# Mutating a nanobody against bacterial 8-oxo-dGTP diphosphatase

The target was a bacterial 8-oxo-dGTP diphosphatase.

Target sequence: MNTLVVTAALIAKGGRLLVAQRESKDDWGLYWEFPGGKMEEDEGPEECIKRELQEELGINVEIEGIRQAVFKRYKGFNILLLAYKCRIKDGIPRAVGCREVKWVKQEELKDLQMPPADEEIRERILQEGLWDLDVA

Starting nanobody, numbered sequentially along its chain: DVQLVESGGGLVQAGGSLGLSCAASGTSSSGMLVGWYRQAPGKQREMVATSTSNGKTVYADSAKGRFTISRDNAKNTVYLQMNSLKPEDTAVYYCNYNDEASEYVDNKYWGQGTQVTVSS

Predicted starting complex, target first:
């Protein structure tokens, strides 16, 4: 049984968290997610996050540490989602590889429609508070 | 083998209503994101409505307030009720079943489509 590694970035600024909306044509179209993606062959998780954030949002980030690991069991395979606390080093987030980007407060985060793994990340953030992510 | 069969398409006057259904076999709707997409001539396929296995729904702006997605797990069937139809809703409508991890694993299924034509 294969376990796929997927990365996600938790980027907070000014009491808000960065989220991205999937394009209408894609799987999970118009659902909101934390930016990231599947780890490719010959890359590590940190390389994956940096690549994905550049591709999706046009930003360079500095990784500050891992905050969550979410394991999801599916029929025939598993997903290990690694959520990293990140800080923007360079650039302003733009919707390059997604439909929309948004800085959301904790109240708005509750109401976003997200895929199940992202929901699990959100639940922990809501329990712990956005404050921990906003502190460098 | 997974098969999705759409039905209920047809010609309807603007302002009318139409109900689509999608019968699935070879898979269960349990644990699946189900939905309806559409493609008009010369346009990219777009999401219309989706429903998660726990009942959450997402609608395109063009569908909000007019369309309702529902599912009957006992019949393994997904429905799209379309009200207040407009000529802009003219398209081929496709039923879609996705594994929750379909982005990472190619485990998604599409129907053959059903034509909806809305006349003025």
């Amino acid at each position: 049984m294969n376990t796929l590694v997927v990365t996600a970035a938790l980027i907070a600024k000014g009491g808000r968290l960065l989220v991205a909306q999937r394009e209408s044509k894609d799987d999970w179209g118009l659902y909101w997610e934390f930016p990231g993606g599947k780890m490719e062959e010959d890359e590590g998780p940190e390389e994956c996050i940096k690549r994905e954030l550049q591709e999706e949002l046009g930003i360079n980030v500095e990784i500050e540490g891992i905050r969550q690991a979410v394991f999801k069991r599916y029929k025939g395979f598993n997903i290990l989602l690694l959520a990293y606390k990140c800080r923007i080093k360079d650039g302003i987030p733009r919707a390059v590889g997604c439909r929309e980007v948004k800085w959301v407060k904790q109240e708005e985060l509750k109401d976003l429609q997200m895929p199940p793994a992202d929901e699990e990340i959100r639940e922990r953030i809501l329990q712990e508070g956005l404050w921990d992510l906003d502190v460098a | 083998d997974v098969q999705l069969v759409e039905s209920g398409g047809g010609l309807v006057q603007a302002g009318g209503s139409l109900g689509l259904s999608c019968a699935a076999s070879g898979t269960s709707s349990s644990g699946m994101l189900v939905g309806w997409y559409r493609q008009a001539p010369g346009k990219q396929r777009e999401m219309v409505a989706t429903s998660t296995s726990n009942g959450k729904t997402v609608y395109a702006d063009s569908a909000k307030g007019r369309f309702t997605i529902s599912r009957d797990n006992a019949k393994n069937t997904v429905y799209l009720q379309m009200n207040s139809l407009k000529p802009e809703d003219t398209a081929v409508y496709y039923c879609n079943y996705n594994d929750e991890a379909s982005e990472y694993v190619d485990n998604k299924y599409w129907g053959q489509g059903t034509q909806v034509t809305v006349s003025s």

All structures and effects on binding were computed with a model, not measured.

## Design 1: V58->L, Y59->I and E100->V

In the binder's CDR2, V58 rested against target Y31 and Q113, while Y59 grazed target L30. In CDR3, E100 lay against target W28 and hydrogen-bonded to it through its own backbone. Once V58->L, Y59->I and E100->V were introduced, predicted binding became neither tighter nor weaker, and the starting nanobody remained the working design.

L58 touched target L30 and Y31, I59 made no lasting contact, and V100 only brushed target W28 and P116. Gains and losses may have cancelled, but a combined change could not establish that.

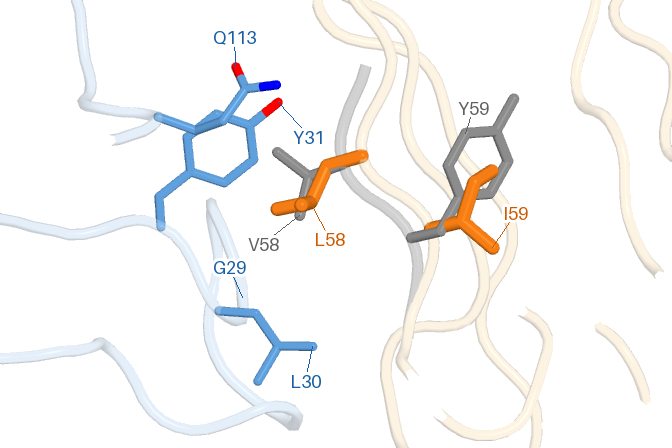
V58->L and Y59->I, with old side chains in gray, new ones in orange, and target G29, L30, Y31 and Q113 in blue. These views use one predicted model apiece and draw its polar contacts as dashes; the text goes by what most predictions agree on, which may be fewer bonds.

## Design 2: K108->S

K108, in CDR3, lay against target D27 and formed a salt bridge with it. As a variant of the working design, K108->S was predicted to be a stronger binder, and it was carried forward.

Serine hydrogen-bonded to D27 instead. Elsewhere, binder Y37 gained a hydrogen bond to the backbone of target G29, and binder E103 and Y104 reached target P115 and A117, respectively, although E103 lost its salt bridge to target R22. The shorter side chain may have let the loop settle more favorably.

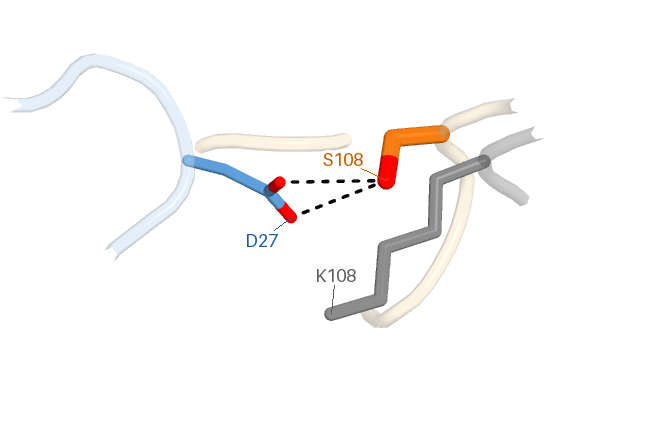
K108->S beside target D27.

## Design 3: S108->Y

The new serine, hydrogen-bonded to target D27, was next replaced with tyrosine. The prediction for S108->Y was a loss of binding, so serine stayed.

Tyrosine made only glancing contact with D27, and the hydrogen bond was gone. Its ring probably held the hydroxyl too far out, consistent with a position that suited a short polar residue.

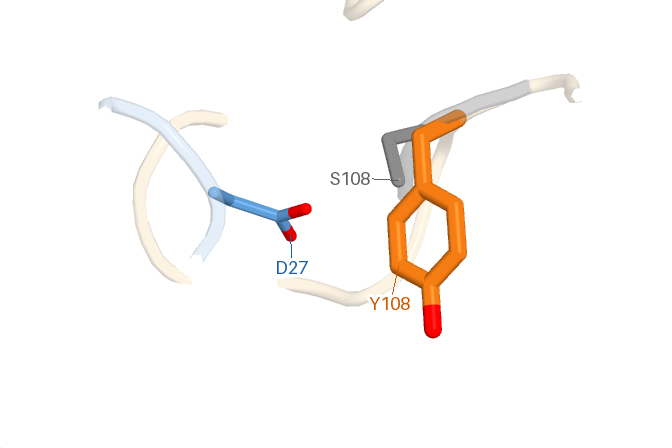
S108->Y beside target D27.

## Design 4: A101->W, S102->E and E103->N

In CDR3, A101 touched target Y74 and F77, S102 hydrogen-bonded to target W28, and E103 lay against target P115, near the acidic E33 and D118. Modelled binding after A101->W, S102->E and E103->N was worse than that of the working design, and the set was dropped.

W101 spread across target V70, K72, Y74, P116 and A117 but left F77. N103 hydrogen-bonded to target D118, while E102 lost the bond to W28. That loss or the tryptophan's bulk may have outweighed the new contacts.

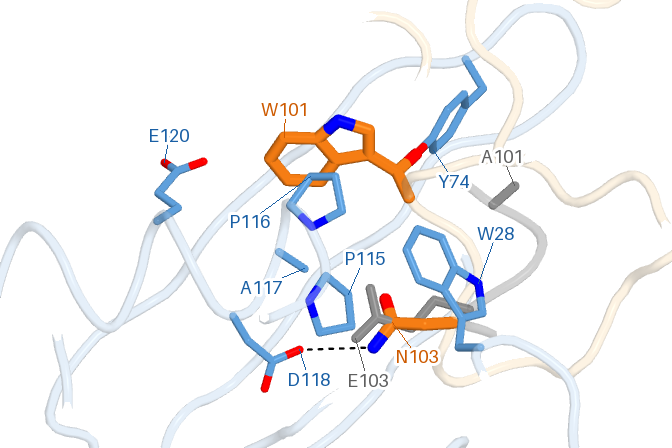
A101->W and E103->N among target W28, Y74, P115, P116, A117 and D118.

## Design 5: T50->N, Y104->L and V105->F

T50, in CDR2, hydrogen-bonded to target Y31. In CDR3, Y104 sat against target V6, I79 and A117, and V105 against target F77. With T50->N, Y104->L and V105->F in place, the nanobody became a far weaker binder in the model, and none was kept.

N50 touched Y31 without the hydrogen bond. L104 met target V6 and K38 but left I79 and A117, while F105 added target L4. Removing the aromatic ring from a nonpolar patch was a plausible cause, although the mutations were not separated.

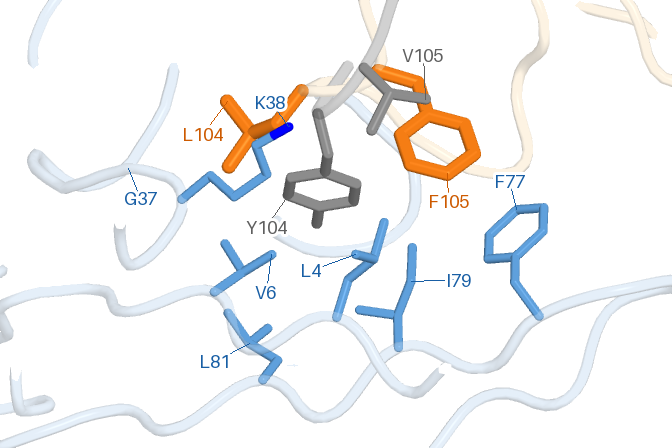
Y104->L and V105->F with target L4, V6, K38, F77 and I79.

## Design 6: L33->V

L33, in CDR1, leaned on target W28. The L33->V variant was predicted to bind about as well as the working design, which kept its leucine.

Valine still reached W28, so a smaller branched hydrocarbon seemed sufficient for that contact.

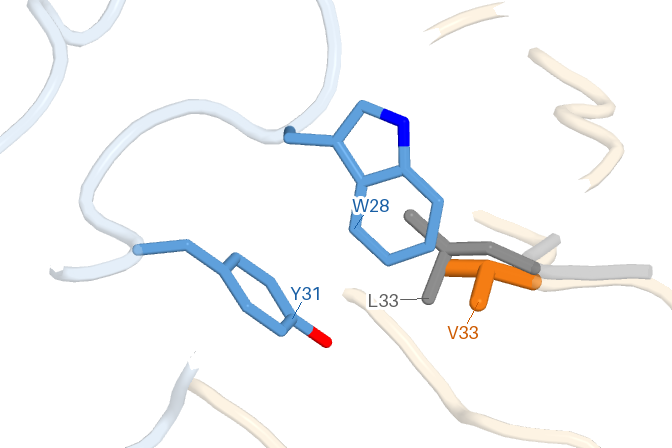
L33->V near target W28 and Y31.

## Design 7: N98->H

N98, in CDR3, rested against target D27. The computed result for N98->H was a loss of binding, and asparagine was retained.

Histidine hydrogen-bonded to D27 and also touched target W28. However, binder S102 lost its hydrogen bond to W28, and binder E100 lost contact with target P116. The ring may have made its own contacts at the expense of the surrounding loop.

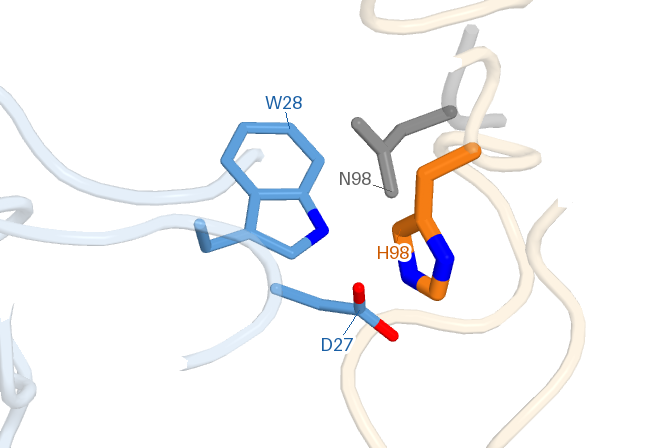
N98->H beside target D27 and W28.

## Design 8: V58->W

Binder V58, which contacted target Y31 and Q113, was changed to tryptophan. Predicted binding after V58->W fell below that of the working design, and the mutation was set aside.

W58 kept Q113 but lost Y31. The rigid indole was probably too large to sit where valine had.

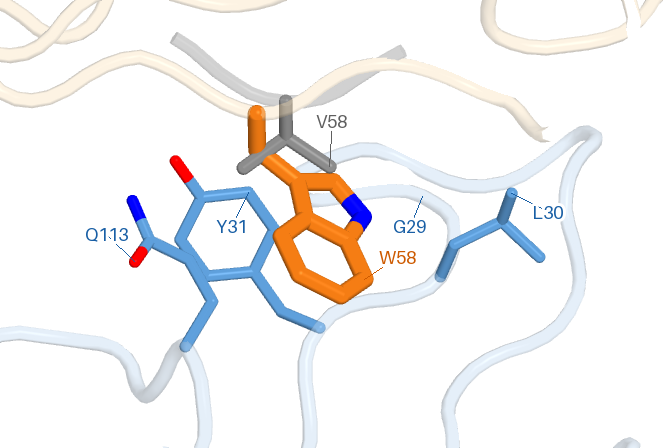
V58->W with target G29, L30, Y31 and Q113.

## Design 9: A101->M

Binder A101 lay against the rings of target Y74 and F77. Once A101->M was introduced, modelled binding was essentially unchanged, and alanine stayed.

Methionine touched the same residues. The site apparently had room for a longer, flexible side chain but offered it no new partner.

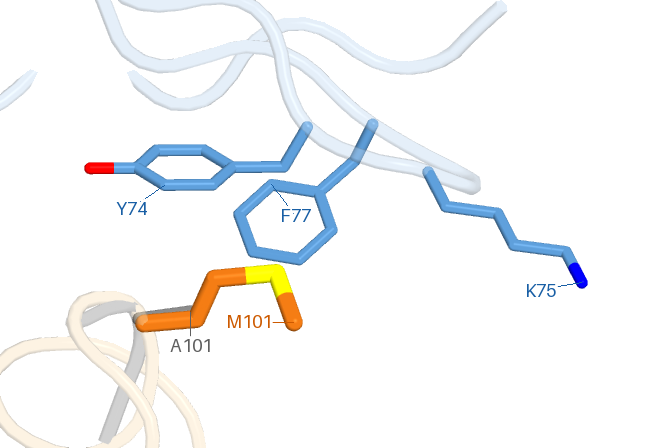
A101->M near target Y74, K75 and F77.

## Design 10: V58->L

Binder V58, against target Y31 and Q113, was now changed to leucine alone. The V58->L variant was a stronger predicted binder and became the working design.

Leucine kept both contacts and added target L30, while binder L33 and T50 settled against Y31. Its extra carbon probably filled out this nonpolar cluster without the bulk of tryptophan. In design 1, the accompanying mutations or the different background may have hidden the benefit.

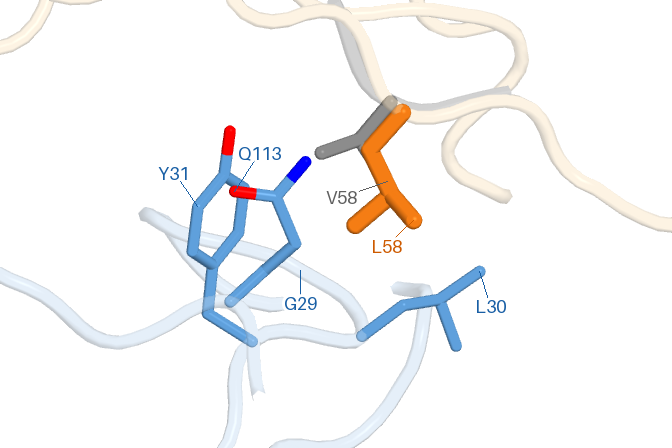
V58->L with target G29, L30, Y31 and Q113.

## Design 11: Y104->F

Binder Y104 occupied the patch formed by target V6, I79 and A117. The prediction for Y104->F was no appreciable change in binding, so tyrosine remained.

Phenylalanine preserved these contacts, suggesting that the ring did the work and the hydroxyl added little.

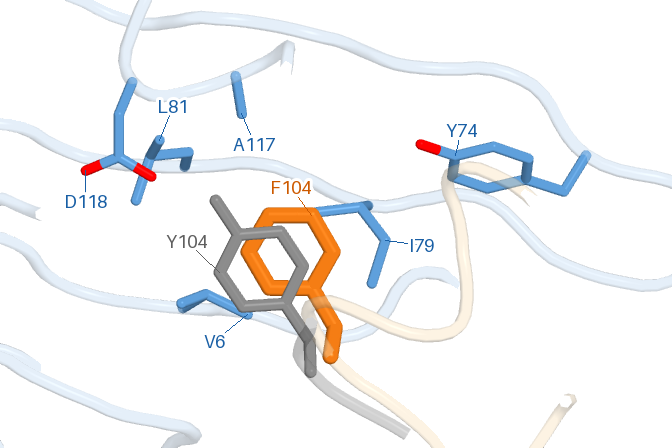
Y104->F among target V6, I79, L81 and A117.

## Design 12: L58->F, E100->R and Y104->K

Binder L58 touched target L30, Y31 and Q113, and binder Y104 touched target V6, I79 and A117. Binder E100 by now had a salt bridge to target K72, a hydrogen bond to Y74 and contact with P116. Computed binding after L58->F, E100->R and Y104->K was far worse than that of the working design, and the set was discarded.

F58 kept leucine's partners, but R100 traded all of glutamate's for target F77. K104 formed salt bridges with target E33 and D118 while leaving I79 and A117. The new charge pairs apparently could not make up for the contacts lost at positions 100 and 104.

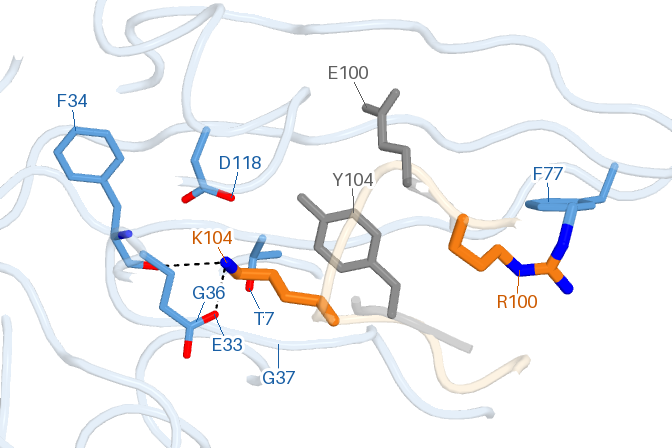
Y104->K and E100->R with target T7, E33, F34, F77 and D118.

## Design 13: A101->S

Binder A101 still contacted target Y74 and F77. With A101->S introduced, the nanobody was expected to bind neither more nor less tightly, and the working design stood.

Serine kept both contacts, as methionine had, again suggesting a tolerant position.

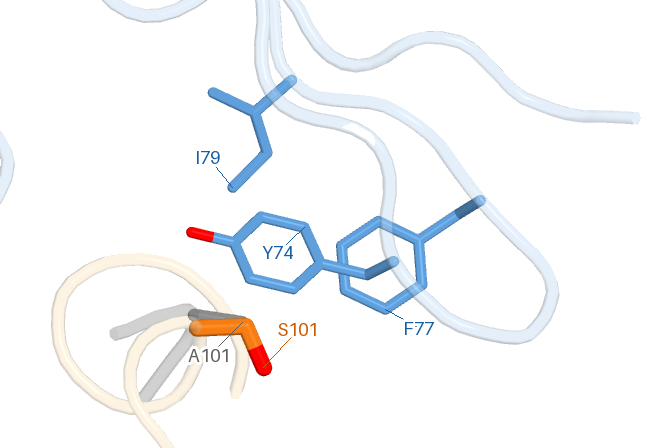
A101->S near target Y74, F77 and I79.

## Design 14: L33->M

Since design 10, binder L33 had touched target Y31 as well as W28. The L33->M variant was a weaker predicted binder and was not kept.

Methionine contacted only W28. Binder T50 also lost its packing against Y31, and binder T57 its backbone hydrogen bond to target Q113. A branched side chain may have supported this cluster better, in keeping with the earlier tolerance of valine.

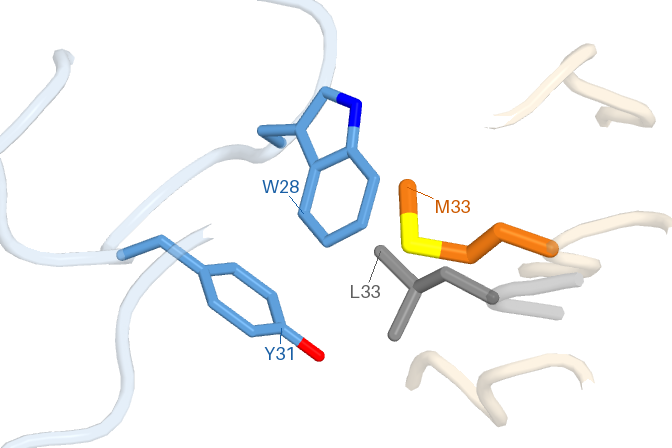
L33->M near target W28 and Y31.

## Design 15: L33->P, L58->I and E100->T

Binder L33 lay against target W28 and Y31, L58 against target L30, Y31 and Q113, and E100 against target K72, Y74 and P116. The modelled result for L33->P, L58->I and E100->T was a loss of binding, leaving the working design unchanged.

I58 kept the same partners, but P33 lost Y31. T100 touched target Y74, F77 and I79 without glutamate's salt bridge or hydrogen bond, and binder Y104 lost I79. Any of these changes could have contributed.

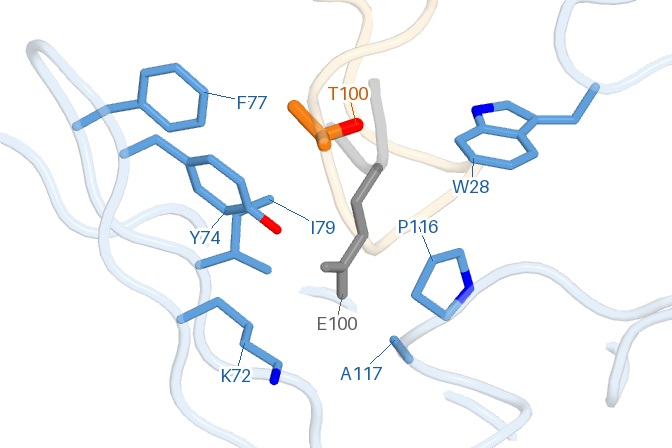
E100->T among target K72, Y74, F77, I79 and P116.

## Design 16: A101->S, E103->K and Y104->W

Binder A101 touched target Y74 and F77, E103 sat on target P115 near the like charges of E33 and D118, and Y104 covered target V6, I79 and A117. Predicted binding after A101->S, E103->K and Y104->W was better than that of the working design, and all were adopted.

K103 formed salt bridges with E33 and D118 and lay along target R22, W28 and P115. W104 kept tyrosine's contacts and added target L81, while S101 kept alanine's. Because A101->S alone had been neutral, the gain probably came from the charge reversal, the larger ring or both. Unlike in design 12, a lysine reached the acidic pair while an aromatic ring still covered the nonpolar patch.

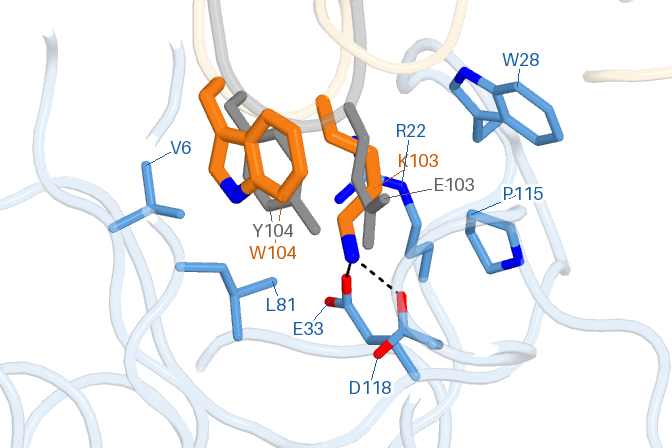
Y104->W and E103->K with target V6, R22, W28, E33, L81, P115 and D118.

## Design 17: E100->I

Binder E100 now lay against target Y74, P116 and A117, hydrogen-bonding to Y74 and the backbone of A117. Once E100->I was introduced, predicted binding became far weaker, so glutamate stayed.

Isoleucine touched only Y74, and binder W104 lost target L81. Glutamate's hydrogen bonds, which a hydrocarbon cannot make, probably held the loop in place. Valine may have been tolerated in design 1 because E100 had not yet formed those bonds.

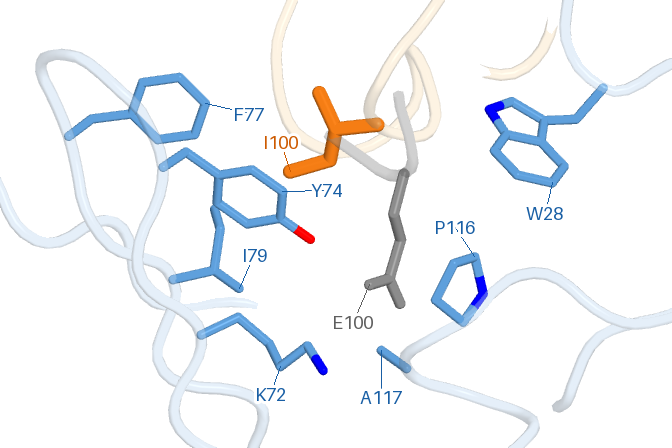
E100->I among target K72, Y74, P116 and A117.

## The final design: V58->L, A101->S, E103->K, Y104->W and K108->S

Design 16 was the best overall. It was predicted to bind far better than the starting nanobody, and its interface was modelled with confidence.

Final sequence: DVQLVESGGGLVQAGGSLGLSCAASGTSSSGMLVGWYRQAPGKQREMVATSTSNGKTLYADSAKGRFTISRDNAKNTVYLQMNSLKPEDTAVYYCNYNDESSKWVDNSYWGQGTQVTVSS

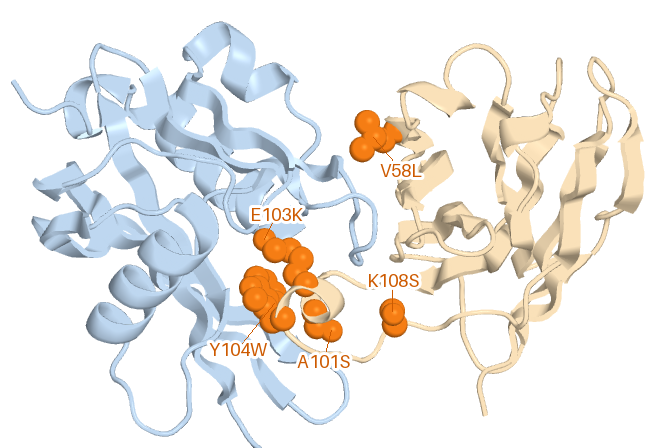
The final complex, with the target in pale blue, the binder in pale orange and the side chains that differ from the start as orange spheres.

In CDR3, the predictions favored glutamate at 100 to hydrogen-bond with target Y74 and A117. They also favored lysine at 103, facing target E33 and D118, together with a large aromatic at 104, on target V6, I79, L81 and A117. Short polar residues at binder positions 98, 102 and 108 suited target D27 and W28, whereas position 101 accepted alanine, serine or methionine.

Around target W28, L30 and Y31, the predictions favored medium-sized, branched hydrocarbons, with leucine at binder positions 33 and 58 beside the hydrogen-bonding T50. Framework residues Y37, Q44, R45 and M47 held the target stretch from S24 to L30 but were never varied.

The single changes to avoid, by these predictions, were bulky rings at binder positions 58, 98 and 108, methionine at 33 and, above all, isoleucine at 100. Both combinations that removed the aromatic ring from 104 were also predicted to bind far more weakly, even the one that added salt bridges.